User: The target is a GntR family regulatory protein from Micromonospora.

Target sequence: MTPVPIPHSAQEIADDLTRRIGAGEFPRGARLPTYDALAVEYGSARRTVARAVDALKARGIVVGVPGSGTYVAEA

Starting antibody Fv, with heavy (HC) and light (LC) chains each numbered sequentially: VH: EVQLVQSGAEVKKPGASVKVSCKASGYTFTDGVIHWVRQAPGQGLEWIGGILPENDKTFYRRKFQGRVTMTADTSTSTVYMELSSLRSEDTAVYYCARFDDEDTDEEYWGQGTLVTVSS VL: DVQVTQSPSSLSASVGDRVTITCRSSESLSEELPKLAFSWYLHKPGKAPQLLIYEASTRASGVPDRFSGSGSGTDFTLTISSLQPEDFATYYCQQELATRNTFGQGTKVEIK

A model of the two together, with the target as the first chain:
């Protein structure tokens, strides 16, 4: 029985992205999908994705490059 | 700065199609969905859909599914919205919009394109 | 698609009046509508819509503090504490999830 898609919380998105980065899905220096693409993937509002990415930035997991996007940190 | 510049007004007959362009500048074109919203005379705002230029993923309101096609041309930083099988109730001002930027919480709207459908 | 029902459809008010507009969302079956999905817009003829409130209660840049938003779950409210001449316009609520958007049908605020 396939569950109905539900919107993910900012914490759930941040935790899942951390796991995906740690598993090598996004290598160091790689650009993350855009906030809109992540919003579609997680069924969530774009601003919920933004909160999740802010949490990753605060932890040093990703860096924002103004005008360019969000990238997995090199170190 | 971000700018969205739309093509000029169109007059069409019922049953025809219209293709409105929206040229983006001042940000990386592929970074977010360009949305289309219309307002018919005396009516409210109505979301039609959007396109993510990065991968050409489209999102259409169900009422427009089958009549609307959105495309992107990254070489010219331009998105297009084509609406087919036009009816008189499709007369409206059509806006393209970028609802927020990853770097700021600002929205950007095109100037609007009047499409008139008359017999 | 999510349905958003806005009320009233129109109202007449005088300068200095307190005005309240409400929206109710028909959120999908699996979750409550989060505040982060909800915004309010002002729209005047001949101009593009102007964002007033985002995240249900946060004023956009340059928006006067007489505009306030509140609400959670499926019920959201825009309040104008003391109506000014420039506030006569049509107001829309808007919900966004997974890049899909729905506007309320609008509330026209007219001078009495």
């Amino acid at each position: 029985m396939t569950p109905v898609p539900i919107p993910h919380s900012a914490q759930e998105i941040a935790d899942d992205l951390t796991r995906r980065i740690g598993a090598g899905e996004f290598p160091r220096g790689a650009r993350l999908p855009t906030y809109d693409a992540l919003a579609v993937e997680y069924g969530s509002a774009r601003r919920t994705v933004a909160r999740a990415v802010d949490a990753l930035k605060a932890r040093g997991i990703v860096v924002g490059v103004p005008g360019s996007g969000t990238y997995v940190a090199e170190a | 700065e971000v700018q969205l510049v739309q093509s000029g007004a169109e007059v069409k007959k019922p049953g025809a199609s219209v293709k409105v362009s929206c040229k983006a500048s001042g940000y990386t074109f592929t970074d977010g969905v360009i949305h289309w919203v219309r307002q018919a005379p005396g009516q409210g705002l109505e979301w039609i859909g959007g396109i993510l230029p990065e991968n050409d993923k489209t999102f259409y309101r169900r009422k427009f599914q089958g009549r609307v096609t959105m495309t992107a041309d990254t070489s010219t930083s331009t998105v297009y919205m084509e609406l087919s099988s036009l009816r008189s109730e499709d007369t409206a001002v059509y806006y393209c919009a970028r609802f927020d930027d990853e770097d700021t919480d600002e929205e950007y709207w095109g100037q609007g394109t009047l499409v008139t459908v008359s017999s | 698609d999510v349905q958003v029902t806005q009320s009233p459809s129109s109202l007449s008010a005088s300068v200095g009046d307190r005005v309240t507009i409400t929206c109710r969302s028909s959120e999908s079956l699996s979750e409550e509508l989060p505040k982060l999905a909800f915004s309010w817009y002002l729209h005047k003829p001949g101009k593009a819509p102007q964002l007033l409130i985002y995240e249900a209660s946060t004023r956009a840049s340059g928006v006067p503090d007489r505009f306030s938003g509140s609400g959670s779950g499926t019920d959201f409210t825009l309040t104008i504490s003391s109506l000014q001449p420039e506030d006569f316009a049509t107001y829309y609520c808007q919900q966004e999830l997974a890049t899909r958007n729905t506007f309320g049908q609008g509330t026209k605020v007219e001078i009495k």

Expert: Every structure and outcome here is a computed prediction, not a laboratory measurement.

User: In the first round, does the binder attach better after HC D100Y and HC D101R?

Expert: No, it is predicted to attach far less well. In CDR-H3, Asp100 forms salt bridges with target Arg46 and Arg47, while Asp101 grazes Arg46. The mutant cannot be placed reliably. Removing two acids and adding a positive charge probably suits these arginines poorly. The starting design remains the current lead.

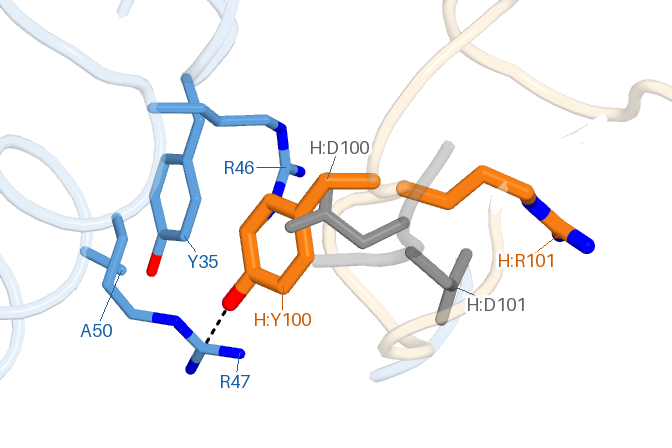
HC D100Y and D101R near target Arg46 and Arg47, with old side chains gray, new ones orange and target residues blue. The close-ups each come from a single predicted structure, whose polar contacts are dashed; the text counts only contacts that most of the models share.

User: In the model, do LC P34A and LC T99V tighten or loosen the complex?

Expert: They tighten the modelled complex greatly, and both enter the current lead. In CDR-L3, Thr99 rests against target Asp36, whereas Val99 also reaches target Val40. Swapping a hydroxyl for a methyl plausibly suits that nonpolar neighbour. CDR-L1 position 34 makes no lasting contact either way, but could contribute indirectly.

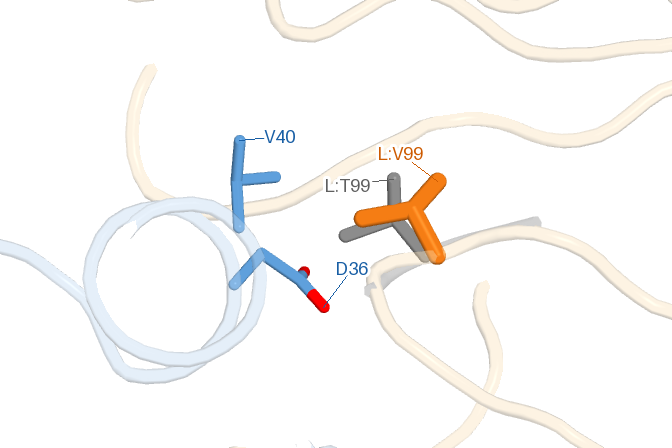
LC T99V beside target Asp36 and Val40.

User: Can I order HC D100Y with LC L36I without worrying about losing binding?

Expert: No, predicted binding drops sharply. HC Asp100 engages target Arg46 and Arg47, and Leu36 in CDR-L1 lies against target Thr48 and Arg51. No dependable complex emerges afterward. Tyr100 features in a second loss, though the change in side-chain branching may also matter.

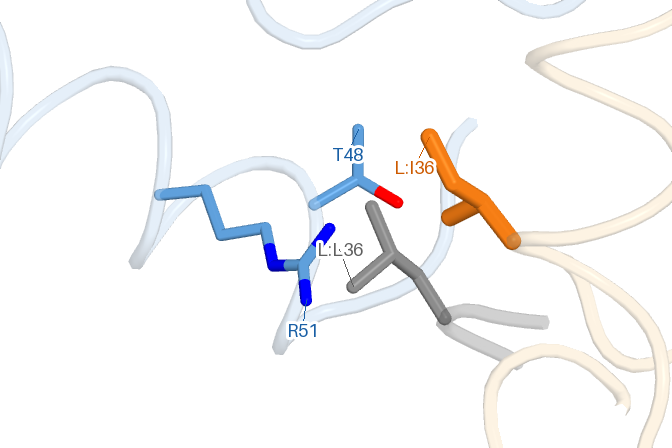
LC L36I beside target Thr48 and Arg51.

User: Does the binder attach better with HC T28N and HC D100R?

Expert: No, it is expected to attach less well. In CDR-H1, Asn28 loses threonine's hydrogen bond to the target Gly67 backbone. HC Arg100 keeps a backbone hydrogen bond to target Arg46 but puts positive charge beside Arg47, which also loses its salt bridge to HC Asp105. Repulsion probably contributes.

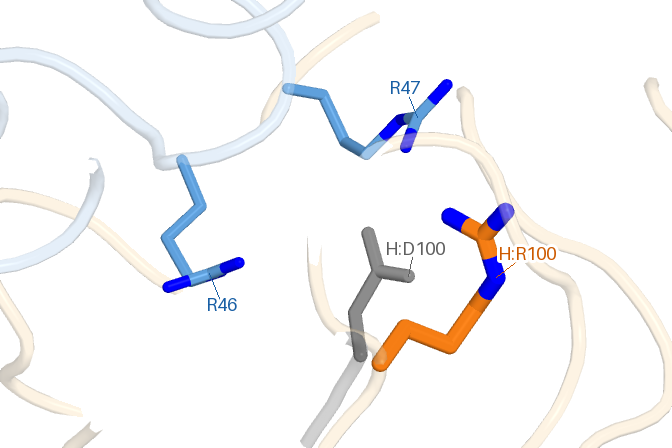
HC D100R beside target Arg46 and Arg47.

User: Do HC D31S and HC L52I tighten or loosen the modelled complex?

Expert: Neither; it is about unchanged, so the current lead stays. Ser31 in CDR-H1 gives up a salt bridge to target Arg31 and only brushes Thr34. Ile52 in CDR-H2 loses leucine's faint contacts with target Thr34 and Ala37. Those interactions appear dispensable here.

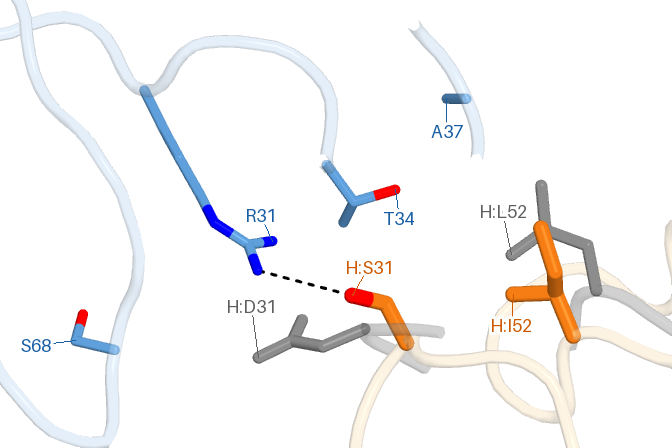
HC D31S and L52I with target Arg31, Thr34 and Ala37.

User: Can I order HC T30H with LC A98Y and expect to keep binding?

Expert: No, predicted binding falls steeply, with no reliable placement. HC Thr30 has no stable contact, but Ala98 in CDR-L3 sits against target Gly43 and hydrogen-bonds to Ser44, backbone to backbone. Such a close approach may leave no room for tyrosine.

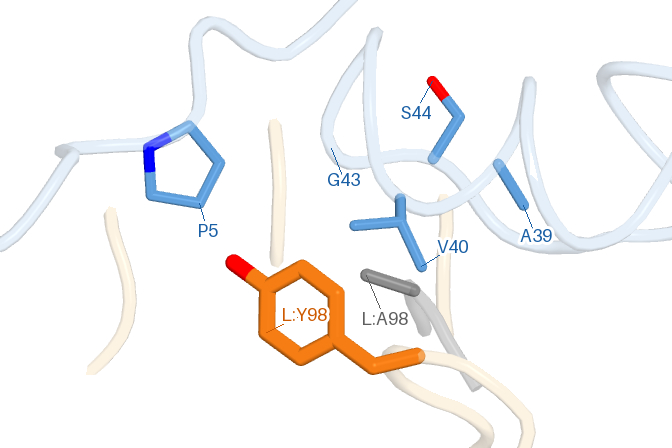
LC A98Y near target Gly43 and Ser44.

User: Does LC L97Y alone make the binder attach better?

Expert: No, it is predicted to attach less well. Leu97 in CDR-L3 nestles against target Ser44 and Ala45, whereas tyrosine reaches toward Val4 and Pro7 instead. HC Asp31 gains contact with target Thr34, but the new packing apparently cannot replace the old.

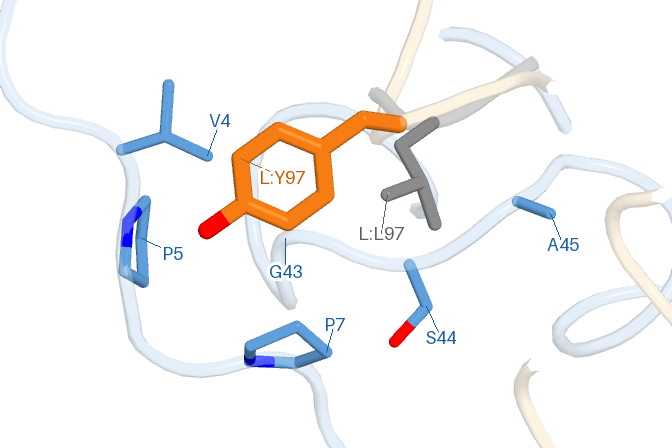
LC L97Y with target Val4, Pro7, Ser44 and Ala45.

User: Do LC Y54N and LC A98Y tighten or loosen the complex?

Expert: They loosen the modelled complex greatly, leaving its arrangement uncertain. Framework Tyr54 normally leans on target Arg47, and asparagine lacks its broad ring. Tyr98 again accompanies a large loss, consistent with crowding near target Gly43, though neither round isolates it.

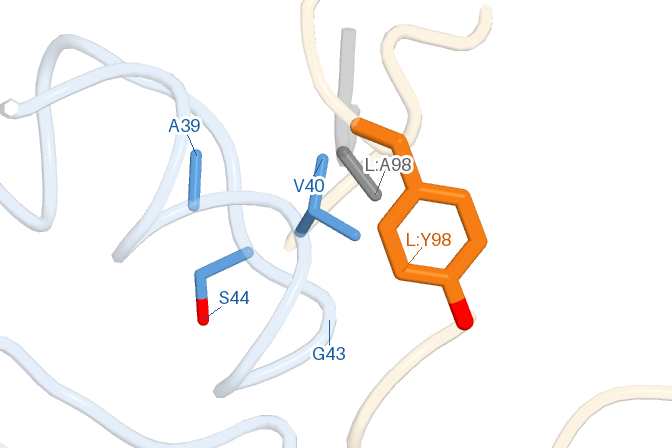
LC A98Y with target Ala39, Val40, Gly43 and Ser44.

User: Can I order HC D103L with LC E96V without risking binding?

Expert: No, binding is expected to drop heavily. Asp103 in CDR-H3 hydrogen-bonds to the backbone of target Gly67, and Glu96 in CDR-L3 to that of Arg46. Nonpolar side chains cannot make these bonds, which may explain why no convincing complex is found.

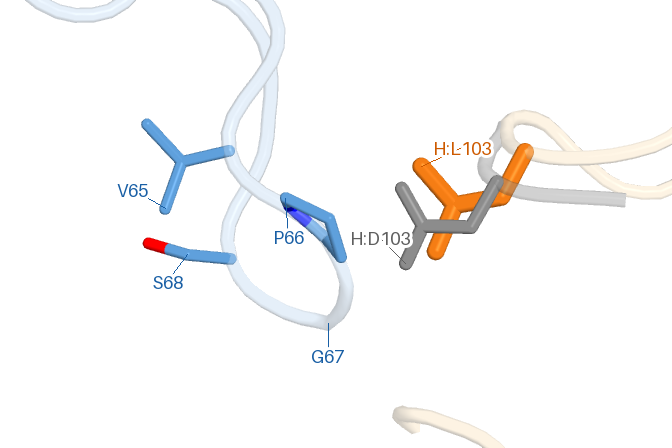
HC D103L near target Pro66 and Gly67.

User: Is attachment better after HC E102L and LC E55D?

Expert: No, it is predicted to be about as before, and neither is kept. HC Leu102 loses glutamate's hydrogen bond to the target Tyr35 backbone, but HC Asp101 picks one up, possibly compensating. In CDR-L2, position 55 switches its salt bridge from target Arg51 to Arg47. HC Asp100 loses its salt bridges, suggesting that they are replaceable.

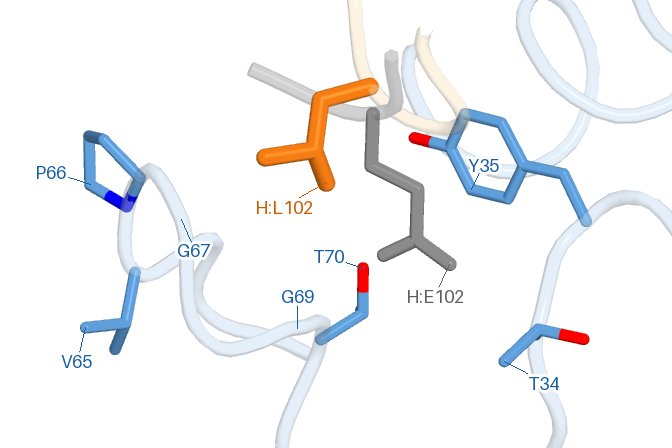
HC E102L near target Tyr35, Val65 and Pro66.

User: Do HC D100R and LC L97Y together tighten or loosen the complex?

Expert: They loosen the computed complex greatly, and its geometry is unresolved. Tyr97 is already unfavorable alone, and arginine facing target Arg46 and Arg47 plausibly adds repulsion.

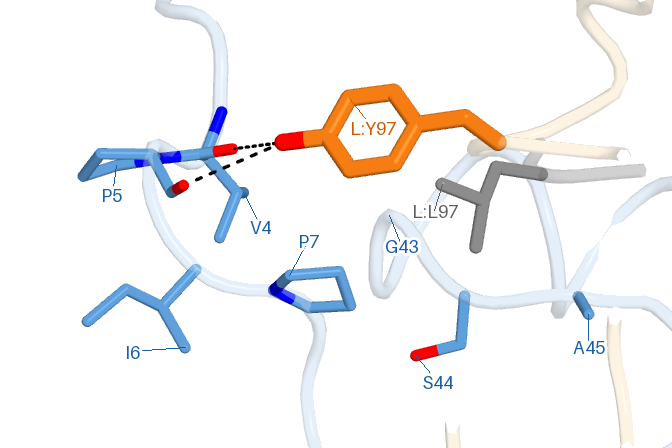
LC L97Y near target Pro7, Ser44 and Ala45.

User: Can I order LC L29T with LC A37V without losing binding?

Expert: No, predicted binding is far weaker. In CDR-L1, Leu29 rests on target Pro7, which threonine only skims. Ala37 grazes target Ala45, while valine meets Pro7. The binder shifts, and LC Leu36 leaves target Thr48 and Arg51 for Ser9. This loop's shape may help seat the antibody.

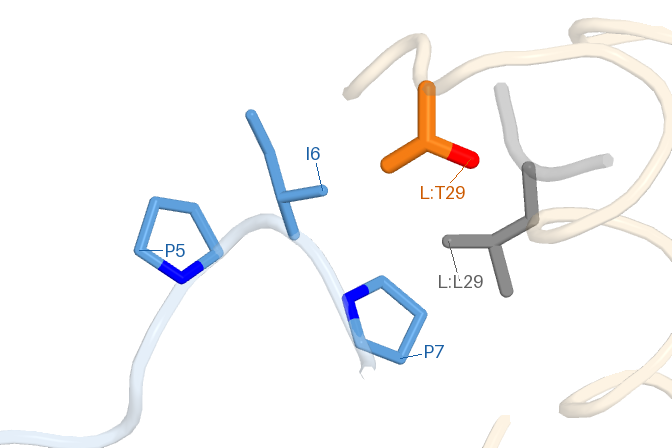
LC L29T beside target Pro5, Ile6 and Pro7.

User: Does the binder attach better with LC L29I and LC A98P?

Expert: No, modelled attachment is far poorer, with no trustworthy placement. Proline may distort the backbone that pairs with target Ser44, while isoleucine may fit differently against target Pro7. Their effects cannot be separated.

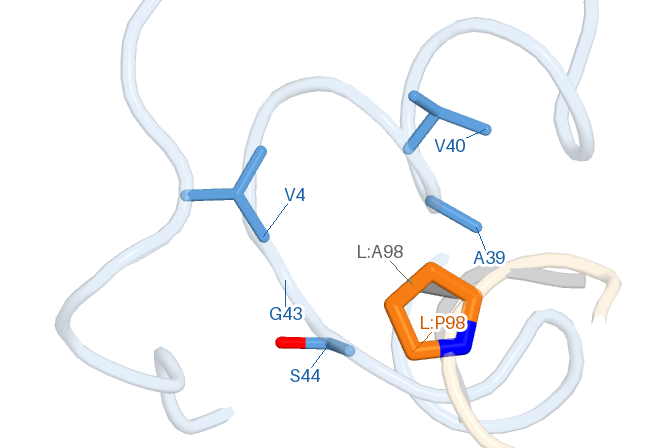
LC A98P near target Gly43 and Ser44.

User: Do HC N55L and LC S39D tighten or loosen the complex?

Expert: They tighten the modelled complex, and both join the current lead. In CDR-H2, Asn55 has no persistent contact, whereas leucine settles on target Ala37. In CDR-L1, Asp39 turns serine's faint touch on target Arg47 into a salt bridge. Either could drive the gain, which comes despite HC Asp100 losing its salt bridges.

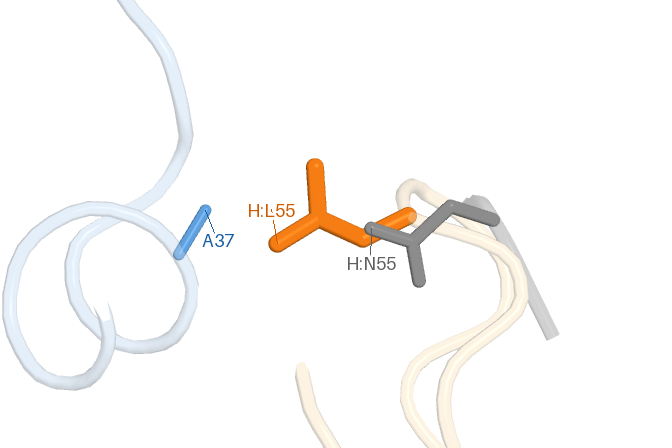
HC N55L beside target Ala37.

User: Can I order LC N101L without worrying about binding?

Expert: Yes, binding is predicted to improve, so it is carried forward. Neither residue at this CDR-L3 position holds a target contact. Elsewhere, LC Glu32 gains a salt bridge with target Arg51, and LC Val99 regains its packing against target Asp36 and Val40. The effect seems indirect, and the contacts do not reveal its cause.

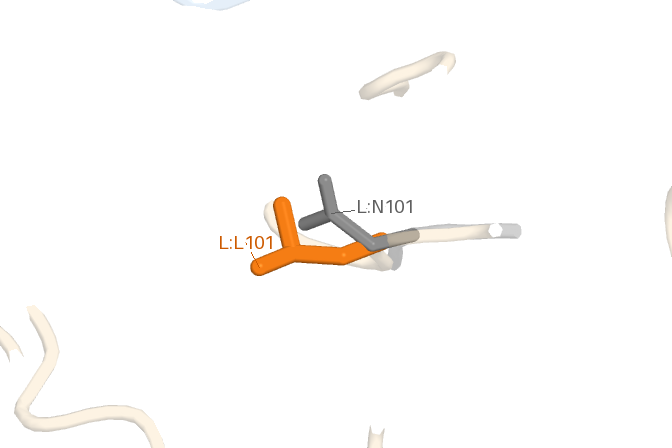
LC N101L, with no target residue close enough to draw.

User: Which design is best overall?

Expert: The one combining HC N55L with LC P34A, S39D, T99V and N101L, which is predicted to bind far better than the start and has a confidently modelled interface.

Final sequence: VH: EVQLVQSGAEVKKPGASVKVSCKASGYTFTDGVIHWVRQAPGQGLEWIGGILPELDKTFYRRKFQGRVTMTADTSTSTVYMELSSLRSEDTAVYYCARFDDEDTDEEYWGQGTLVTVSS VL: DVQVTQSPSSLSASVGDRVTITCRSSESLSEELAKLAFDWYLHKPGKAPQLLIYEASTRASGVPDRFSGSGSGTDFTLTISSLQPEDFATYYCQQELAVRLTFGQGTKVEIK

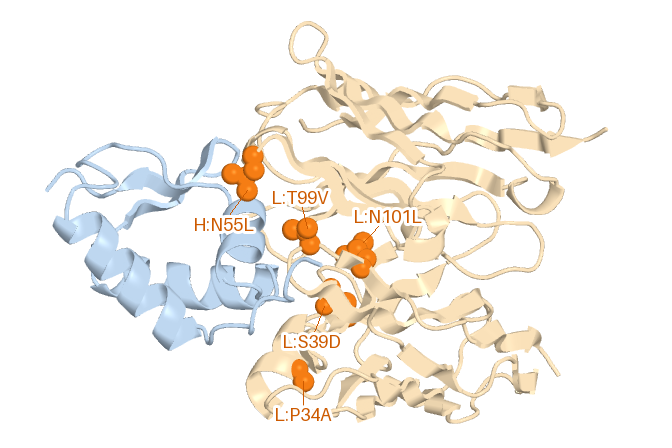
The whole final complex, with the target pale blue, the binder pale orange and side chains that differ from the start as orange spheres.

User: What does this target want from a binder?

Expert: The predictions favor acids facing its arginines: HC Asp101 at target Arg46, LC Asp39 at Arg47, and LC Glu32 and Glu55 at Arg51. Individual salt bridges can change partners, while HC Asp100 and LC Glu96 hydrogen-bond to target Arg46.

They also favor aliphatic side chains, HC Leu55 and LC Val99, over target Ala37 and Val40. Leucines at LC 29, 36 and 97 cover target Pro7, Thr48 and Ala45 respectively, and a small alanine at LC 98 allows backbone pairing with target Ser44.

They argue against tyrosine at LC 97. On evidence from paired mutations only, they also disfavor arginine or tyrosine at HC 100, tyrosine or proline at LC 98, reshaping LC 29 and 37 together, and making both HC 103 and LC 96 nonpolar.